# Designing a minibinder for N-acetylmannosamine kinase

Our target is N-acetylmannosamine kinase from Eubacteriales.

Target sequence: METVNLFGAQRGRAAQAAAWAMEKERFSTQEMANALAVSTPTAITLLRRLEGHGLVQPCGEFSSTGGRKPRAWSACPGARYVVGADITLRHVSLVAVDLSGQVTRTQTRTLAFTRTPAYFRALAAFISELCAELPRQSVLGVGLSIPGIISNGQDLVLRSHALSIQGLRADEFEQYLGLPCRMINDANAGCLAEAWADVSLRDAVYLSLSNSVGSAVLIGRRLYLGHNLRSGEVGHTTLVPGGRPCYCGKSGCVDAYCRAGLLHGHTGGSLKDFFLRLHTGDAALRSVWDAYLDNVAVVVNNLRMMLDCDVILGGYVGRYMDAELAGLRRRAAFRNTFEPDAGYLKACAYKKEAAALGSAIPWIEEYLQTL

Starting binder: SAFERFLERLTDRQLAELYDALVRLLLRYMQPPDADGDDGGEPIRERLMEQINAVDAQRRRRAAAARRRR

Predicted starting complex, target first:
Amino acid sequence: METVNLFGAQRGRAAQAAAWAMEKERFSTQEMANALAVSTPTAITLLRRLEGHGLVQPCGEFSSTGGRKPRAWSACPGARYVVGADITLRHVSLVAVDLSGQVTRTQTRTLAFTRTPAYFRALAAFISELCAELPRQSVLGVGLSIPGIISNGQDLVLRSHALSIQGLRADEFEQYLGLPCRMINDANAGCLAEAWADVSLRDAVYLSLSNSVGSAVLIGRRLYLGHNLRSGEVGHTTLVPGGRPCYCGKSGCVDAYCRAGLLHGHTGGSLKDFFLRLHTGDAALRSVWDAYLDNVAVVVNNLRMMLDCDVILGGYVGRYMDAELAGLRRRAAFRNTFEPDAGYLKACAYKKEAAALGSAIPWIEEYLQTL
Amino acid sequence: SAFERFLERLTDRQLAELYDALVRLLLRYMQPPDADGDDGGEPIRERLMEQINAVDAQRRRRAAAARRRR
């Protein structure tokens, strides 16, 4: 049982009970008592408290083989929702996330980001559409995944190259949305989603291979943000000294060799078409992909040598890595000083919804703490 | 512009109704992206966003003028 949340906060007994219950379809009082290592009377008290918040309900009885029938309980993950919004330059992806972390609805629509009333009004209308079928007061708030550097308070975009802004405040969204908002970097959001899905994930780098290359660093199941909130800026590490120019003003950055545009530029901006044609035998795209993989193999091996942890391949390109992971692993294993394989490389579990889902997780953890 | 001069002639109620109508219309043109988020580059979306921003600016000017009269 995890007693510390993804942000390092100690969970109280009610929070532990709620988190455990949300992972179950049905359970008994005794099962909860055993899982939390508490007495049966204590588990009854916790269940009554959770029932008072609408988080659990009685749901019949279990079958008995030789005694009284134990009361069955079920969690009510739909008692509360969070909206996760993945804000990119050209589109918005929304998810509705229940207290179990399950995405219950997802929609993506085209809307070019601008820091204008029209953008915020359109986003508000889109969120209202997503939430139309949800209980009226069930939405805790909105998580906003934004490319760039986000303040520790989750309320300020310090800088976003992708959106060409700085100083964007959460209250600029709130005044149009009518819901409290929290912001998170997109790679950090993706990493939180992976850690939420896999309680065994403790130390990892989430490598986001998107239109820019970013990463998130997870240590002891917590994000490491760095002294200046720039942890994981792997895209601006040097891959090839004196190499390709980077938009940051330097040469040879990982970003100039591993950004997704180097692939989808061959297929009119479509990674789907790139991989469809690759997998149907396009020799020119195979050559492009092999060169791309050689560069990624250097990056992931460097991360393994630096941090000695798992590396999860996410972002736009990471969505296609399940089928290509073996090829990347062979290349990375060839470069590895200590290990004969690259078992530390993993494809992301969450695909298009990763950043939006991950932006909801801080809300869920905070809500559990109020119990 | 002709549109901005048109907005000056509307009542506060008409302006609010136009604002809401333009936002609803914009939402209809926010099409799901093809596969990997390809933006169709829709001139209609761009025009609607410009119109919504113009309506908002007019509403802000009227609100500011009302505050000065207090």

Every structure and binding outcome you will see is a prediction, with no experimental measurement behind it.

## The binder's loop and third helix

We begin in the binder's loop with P32E/A35S. Pro32 only grazes the target's Thr108 and Arg109, and Ala35 has no lasting contact. The P32E/A35S variant is predicted to lose a great deal of affinity for the target. It cannot be placed on the target with confidence, so we have no new contacts to inspect. Proline restricts the backbone, and removing it may loosen the loop, but we cannot separate the two mutations. The starting design remains the running best.

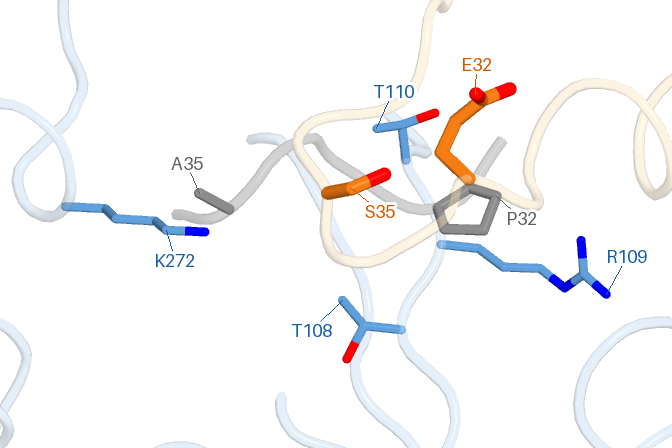
P32E/A35S is laid onto the earlier pose near the target's Thr108, Arg109 and Thr110, with old side chains gray, new ones orange and target residues blue. These views use one predicted model apiece and draw its polar contacts as dashes; only those that persist from model to model count as bonds in the text.

Next comes R59M, in the binder's third helix, where Arg59 makes no steady contact with the target. Against the running best, R59M likely wins on predicted binding. The methionine makes no steady contact either, so the interface offers no explanation. We carry R59M forward.

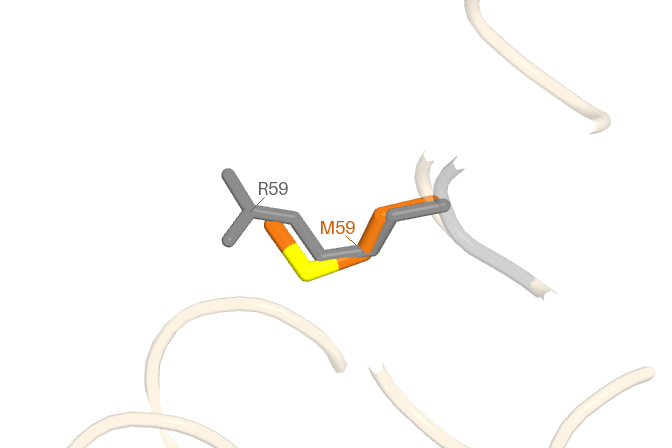
R59M is shown with no target residue near enough to draw.

Now consider Q31N/A54E. In the binder's loop, Gln31 uses its backbone to hydrogen-bond with the target's Thr110, while Ala54, in the third helix, has no steady partner. Carrying Q31N/A54E, the binder is expected to attach more firmly. Asn31 keeps the same backbone bonds, and Glu54 picks up no lasting contact. The contacts do not account for the gain, and we cannot credit either mutation alone. Both join the running best.

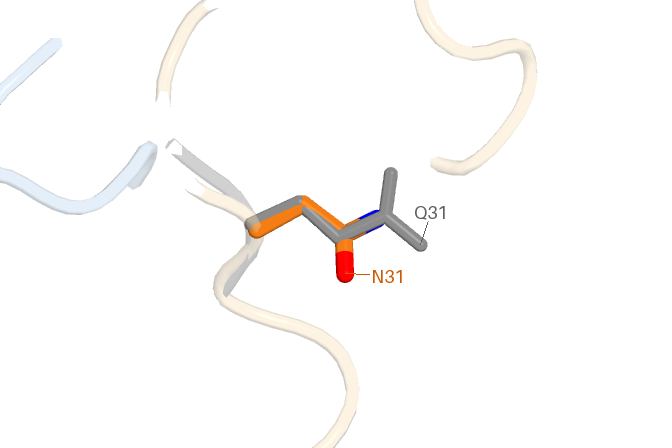
The close-up of Q31N has no target residue within drawing range.

Our next mutation is N53R. The binder's Asn53 rests against the target's Ala118 and hydrogen-bonds to its backbone. The N53R variant is predicted to lose much of its affinity, and no reliable pose emerges. A plausible reading is that a short polar side chain fits this close approach to the target's backbone, while a long one cannot make the same bond. We keep Asn53.

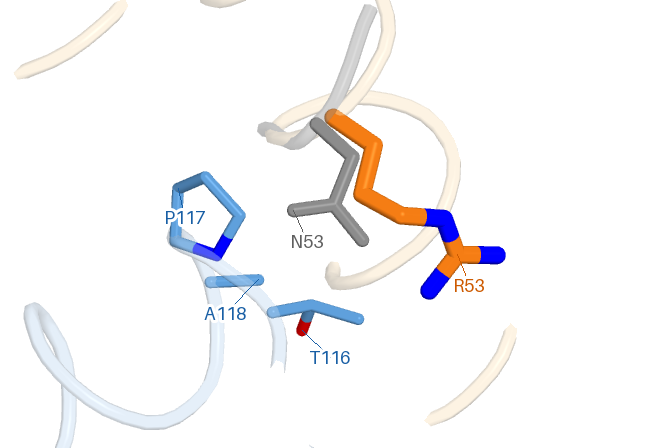
N53R is laid onto the earlier pose beside the target's Thr116, Pro117 and Ala118.

Staying in the third helix, we try R45K. The binder's Arg45 lies against the target's Thr110. Against the running best, R45K likely loses on predicted binding. Yet the lysine forms a hydrogen bond with Thr110, and the binder's Pro33 now touches that threonine too. Perhaps arginine's broad, flat end covers this spot better. Notice that an added hydrogen bond need not improve a design. Arg45 stays.

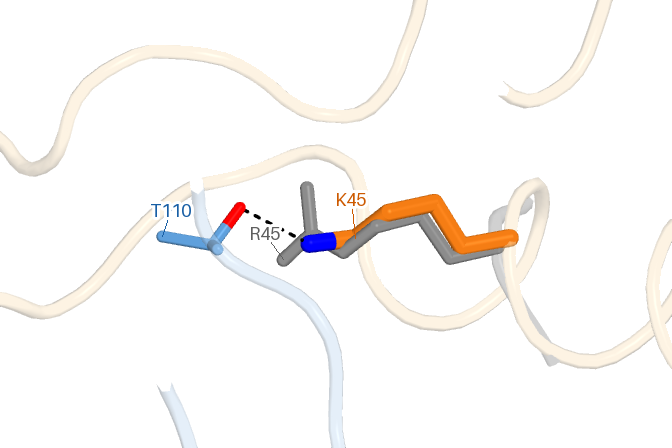
R45K is shown next to the target's Thr110.

## Around the target's Leu111 and Ala122

Take M30K/D56T. The binder's Met30 nestles among the target's Arg109, Thr110, Leu111 and Phe126, and its backbone hydrogen-bonds to Arg109. The binder's Asp56 touches the target's Pro117. Carrying M30K/D56T, the binder is expected to attach far less firmly, and its position becomes uncertain. Lysine would bring a positive charge into a largely hydrophobic patch beside an arginine, which could be costly, though D56T may contribute as well. Neither mutation is kept.

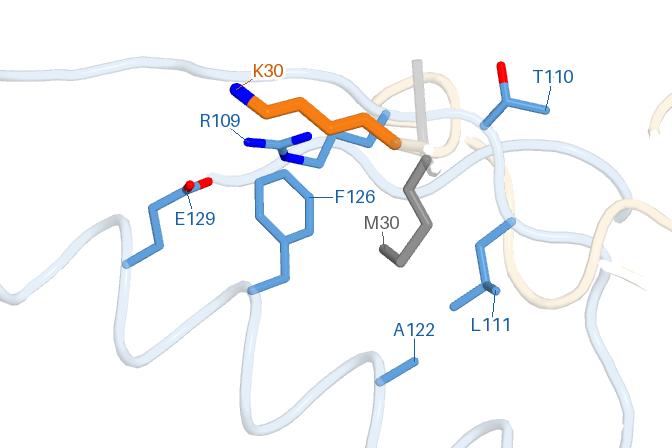
M30K is laid onto the earlier pose among the target's Arg109, Thr110, Leu111, Ala122, Phe126 and Glu129.

Then we have L26K/P33I. Leu26, in the binder's second helix, leans on the target's Ala122, and Pro33, in the loop, sits against the target's His91 and Thr108. The L26K/P33I variant is predicted to lose affinity heavily. We get no trustworthy model of the complex. A charge facing a nonpolar surface could be responsible, as could the loss of a rigid proline, and this pair cannot tell us which. The running best stands.

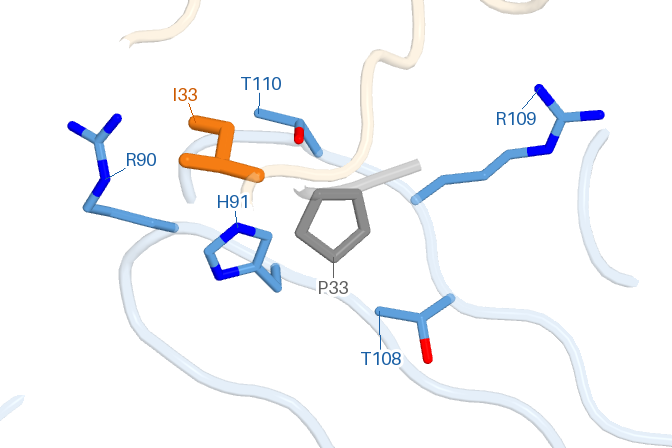
P33I is laid onto the earlier pose near the target's Arg90, His91, Thr108, Arg109 and Thr110.

## The binder's second helix and the target's Arg121

We turn to Y19V. The binder's Tyr19 lies against the target's Arg121. Against the running best, Y19V likely wins on predicted binding. Valine still touches Arg121, and the binder's Asp56 now forms a salt bridge with that arginine, while the binder's Leu26 eases away from the target's Ala122. We might infer that a compact hydrophobic side chain supports the arginine while leaving it room to reach the aspartate. Y19V goes into the running best.

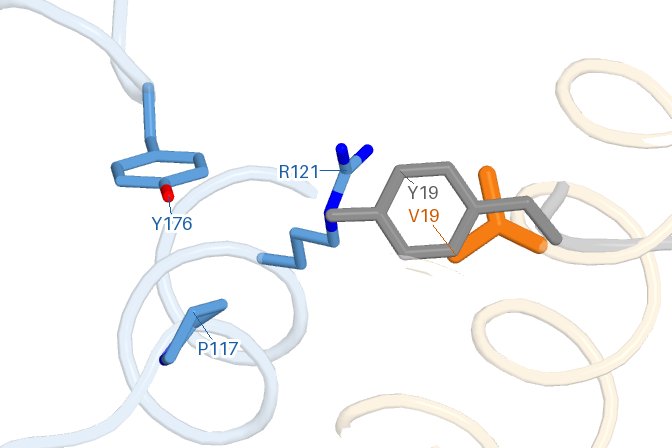
Y19V is shown with the target's Pro117, Arg121 and Tyr176.

Next is V23I/P32A. The binder's Val23 also touches the target's Arg121, and its Pro32 brushes the target's Thr108 and Thr110. Carrying V23I/P32A, the binder is expected to attach much less firmly. Ile23 still meets Arg121, but Ala32 has no steady contact, and the loop's bonding shifts. The backbone-to-backbone bond with the target's Thr110 passes from the binder's Asn31 to Met30, which loses its hold on the target's Arg109 and Phe126. As with P32E/A35S, removing the proline may unsettle the loop, although the bulkier isoleucine could also be at fault. We drop both mutations.

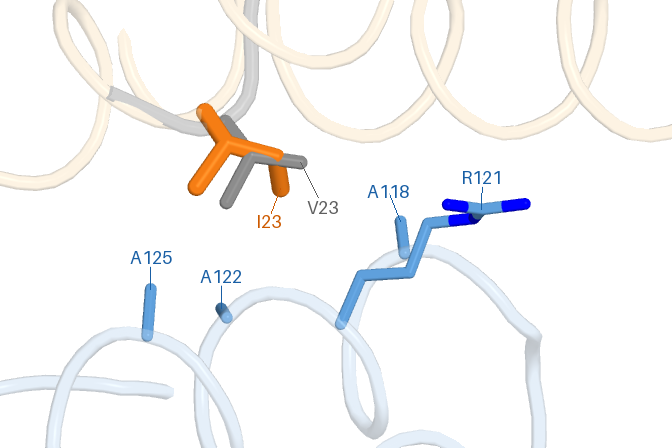
V23I is shown with the target's Ala118, Arg121, Ala122 and Ala125.

Now we try L26E. At this stage the binder's Leu26 makes only glancing contact with the target's Ala122. The L26E variant is predicted to suffer a large loss of affinity, with no dependable pose. Both charged replacements here have fared badly, though lysine came with a second mutation. This suggests that position 26 needs to be nonpolar, whether to seal the interface or to support the binder's own fold. We retain the leucine.

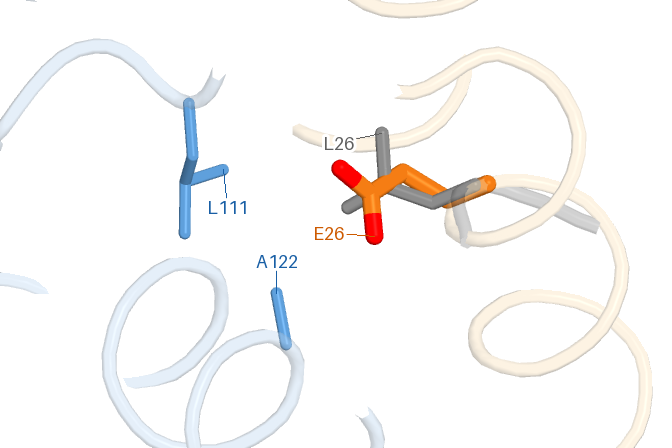
L26E is laid onto the earlier pose near the target's Leu111 and Ala122.

One residue along is L27F. The binder's Leu27 contacts the target's Arg109, Ala125 and Phe126, and its backbone hydrogen-bonds to Arg109. Against the running best, L27F likely loses on predicted binding. Phenylalanine keeps those neighbors and reaches the target's Glu129, but the backbone bond disappears. In the binder's loop, Pro33, Ala35 and Asp36 gain contacts with the target's Arg109, Ser270 and Tyr320, respectively. The ring may be too bulky, nudging the binder into a poorer fit despite the added contacts. Leu27 stays.

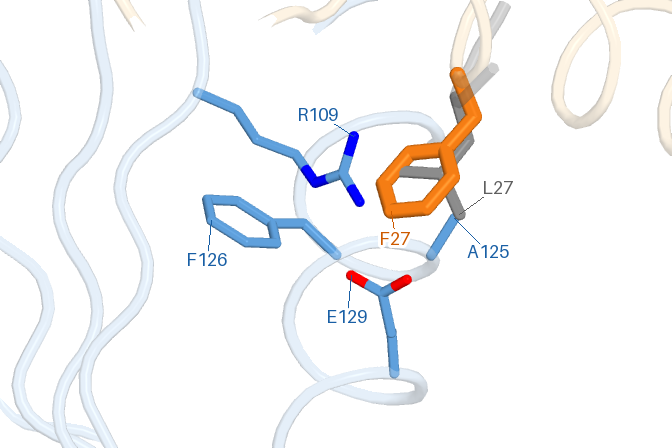
L27F is shown with the target's Arg109, Ala125, Phe126 and Glu129.

We return to position 19 with V19K, replacing the valine that rests on the target's Arg121. Carrying V19K, the binder is expected to attach less firmly. Lysine still touches the arginine, and the binder's Leu26 regains its contact with the target's Ala122. But two positive charges now sit close together, and their repulsion probably explains the loss. We keep Val19.

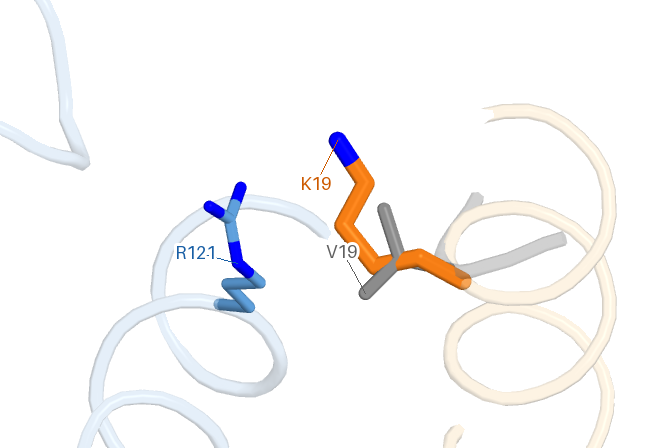
V19K is shown beside the target's Arg121.

## The target's strands and the region around Ala118

Back in the loop, we try P33R. The binder's Pro33 lies against the target's His91 and Thr108. The P33R variant is predicted to lose affinity. The arginine finds no steady partner, the binder's Asn31 loses its backbone bonds to the target's Thr110, and the binder's Met30 leaves the target's Phe126. A new salt bridge from the binder's Asp38 to the target's Arg90 apparently does not compensate. Proline probably holds the loop in shape, which also fits the L26K/P33I result. Pro33 remains.

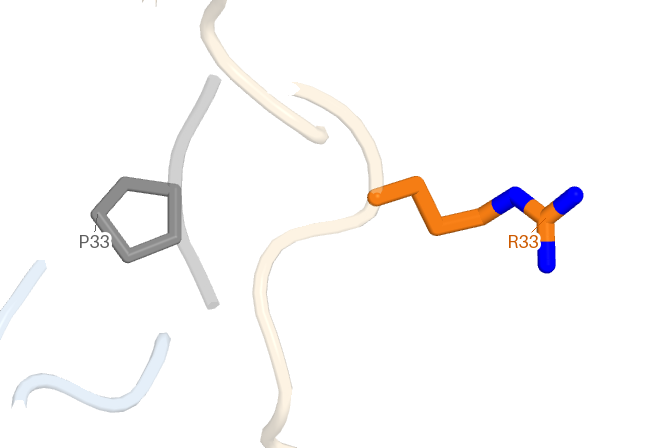
P33R is shown with the old binder laid onto the new pose and no target residue near enough to draw.

Now consider V19A/N53M. The binder's Val19 touches the target's Arg121, while its Asn53 rests on the target's Ala118 and hydrogen-bonds to Thr116 and the Ala118 backbone. Against the running best, V19A/N53M likely loses on predicted binding by a wide margin. Alanine scarcely reaches Arg121. Methionine lies along the target's Thr116, Pro117 and Ala118 but makes none of the asparagine's hydrogen bonds. Either loss could matter, although N53R also points to the value of that asparagine. Neither mutation is kept.

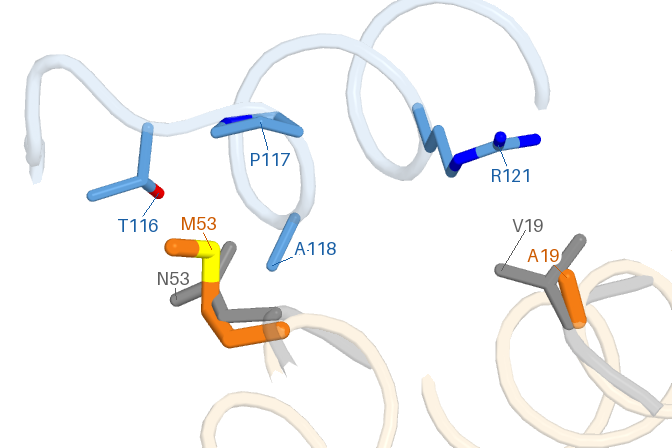
V19A/N53M is shown with the target's Thr116, Pro117, Ala118 and Arg121.

## What this target wants

The best design overall carries Y19V/Q31N/A54E/R59M. It has a confidently modelled interface and is predicted to bind far better than the starting design.

Its sequence is: SAFERFLERLTDRQLAELVDALVRLLLRYMNPPDADGDDGGEPIRERLMEQINEVDAQMRRRAAAARRRR

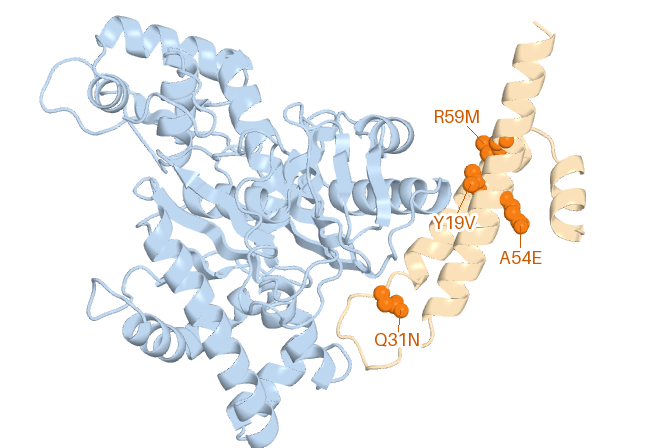
The whole final complex shows the target in pale blue and the binder in pale orange, with side chains that differ from the start as orange spheres.

The predictions favor a binder that covers the target's nonpolar patch with flexible, aliphatic side chains. The binder's Leu27 and Met30 meet the target's Phe126, and Met30 also reaches Leu111 and Ala122. The binder's Met49 and Ile52, never varied here, cover the target's Ala118. Around the target's Arg121, the favored arrangement is valine at binder positions 19 and 23, with Asp56 supplying the opposite charge.

They also favor well-placed hydrogen bonds: from the binder's backbone at 27, 30 and 31 to the target's Arg109 and Thr110, and from the binder's short, polar Asn53 to the target's Thr116 and Ala118. Keep the binder's Arg45 and Pro33, and probably Pro32, which was only changed in pairs.

On the binder, the predictions argue against a positive charge at 19, a charge at 26 and probably at 30, an aromatic ring at 27, and long side chains at 53. Above all, they favor preserving this snug fit, since several variants gain new contacts and are still predicted to bind less well.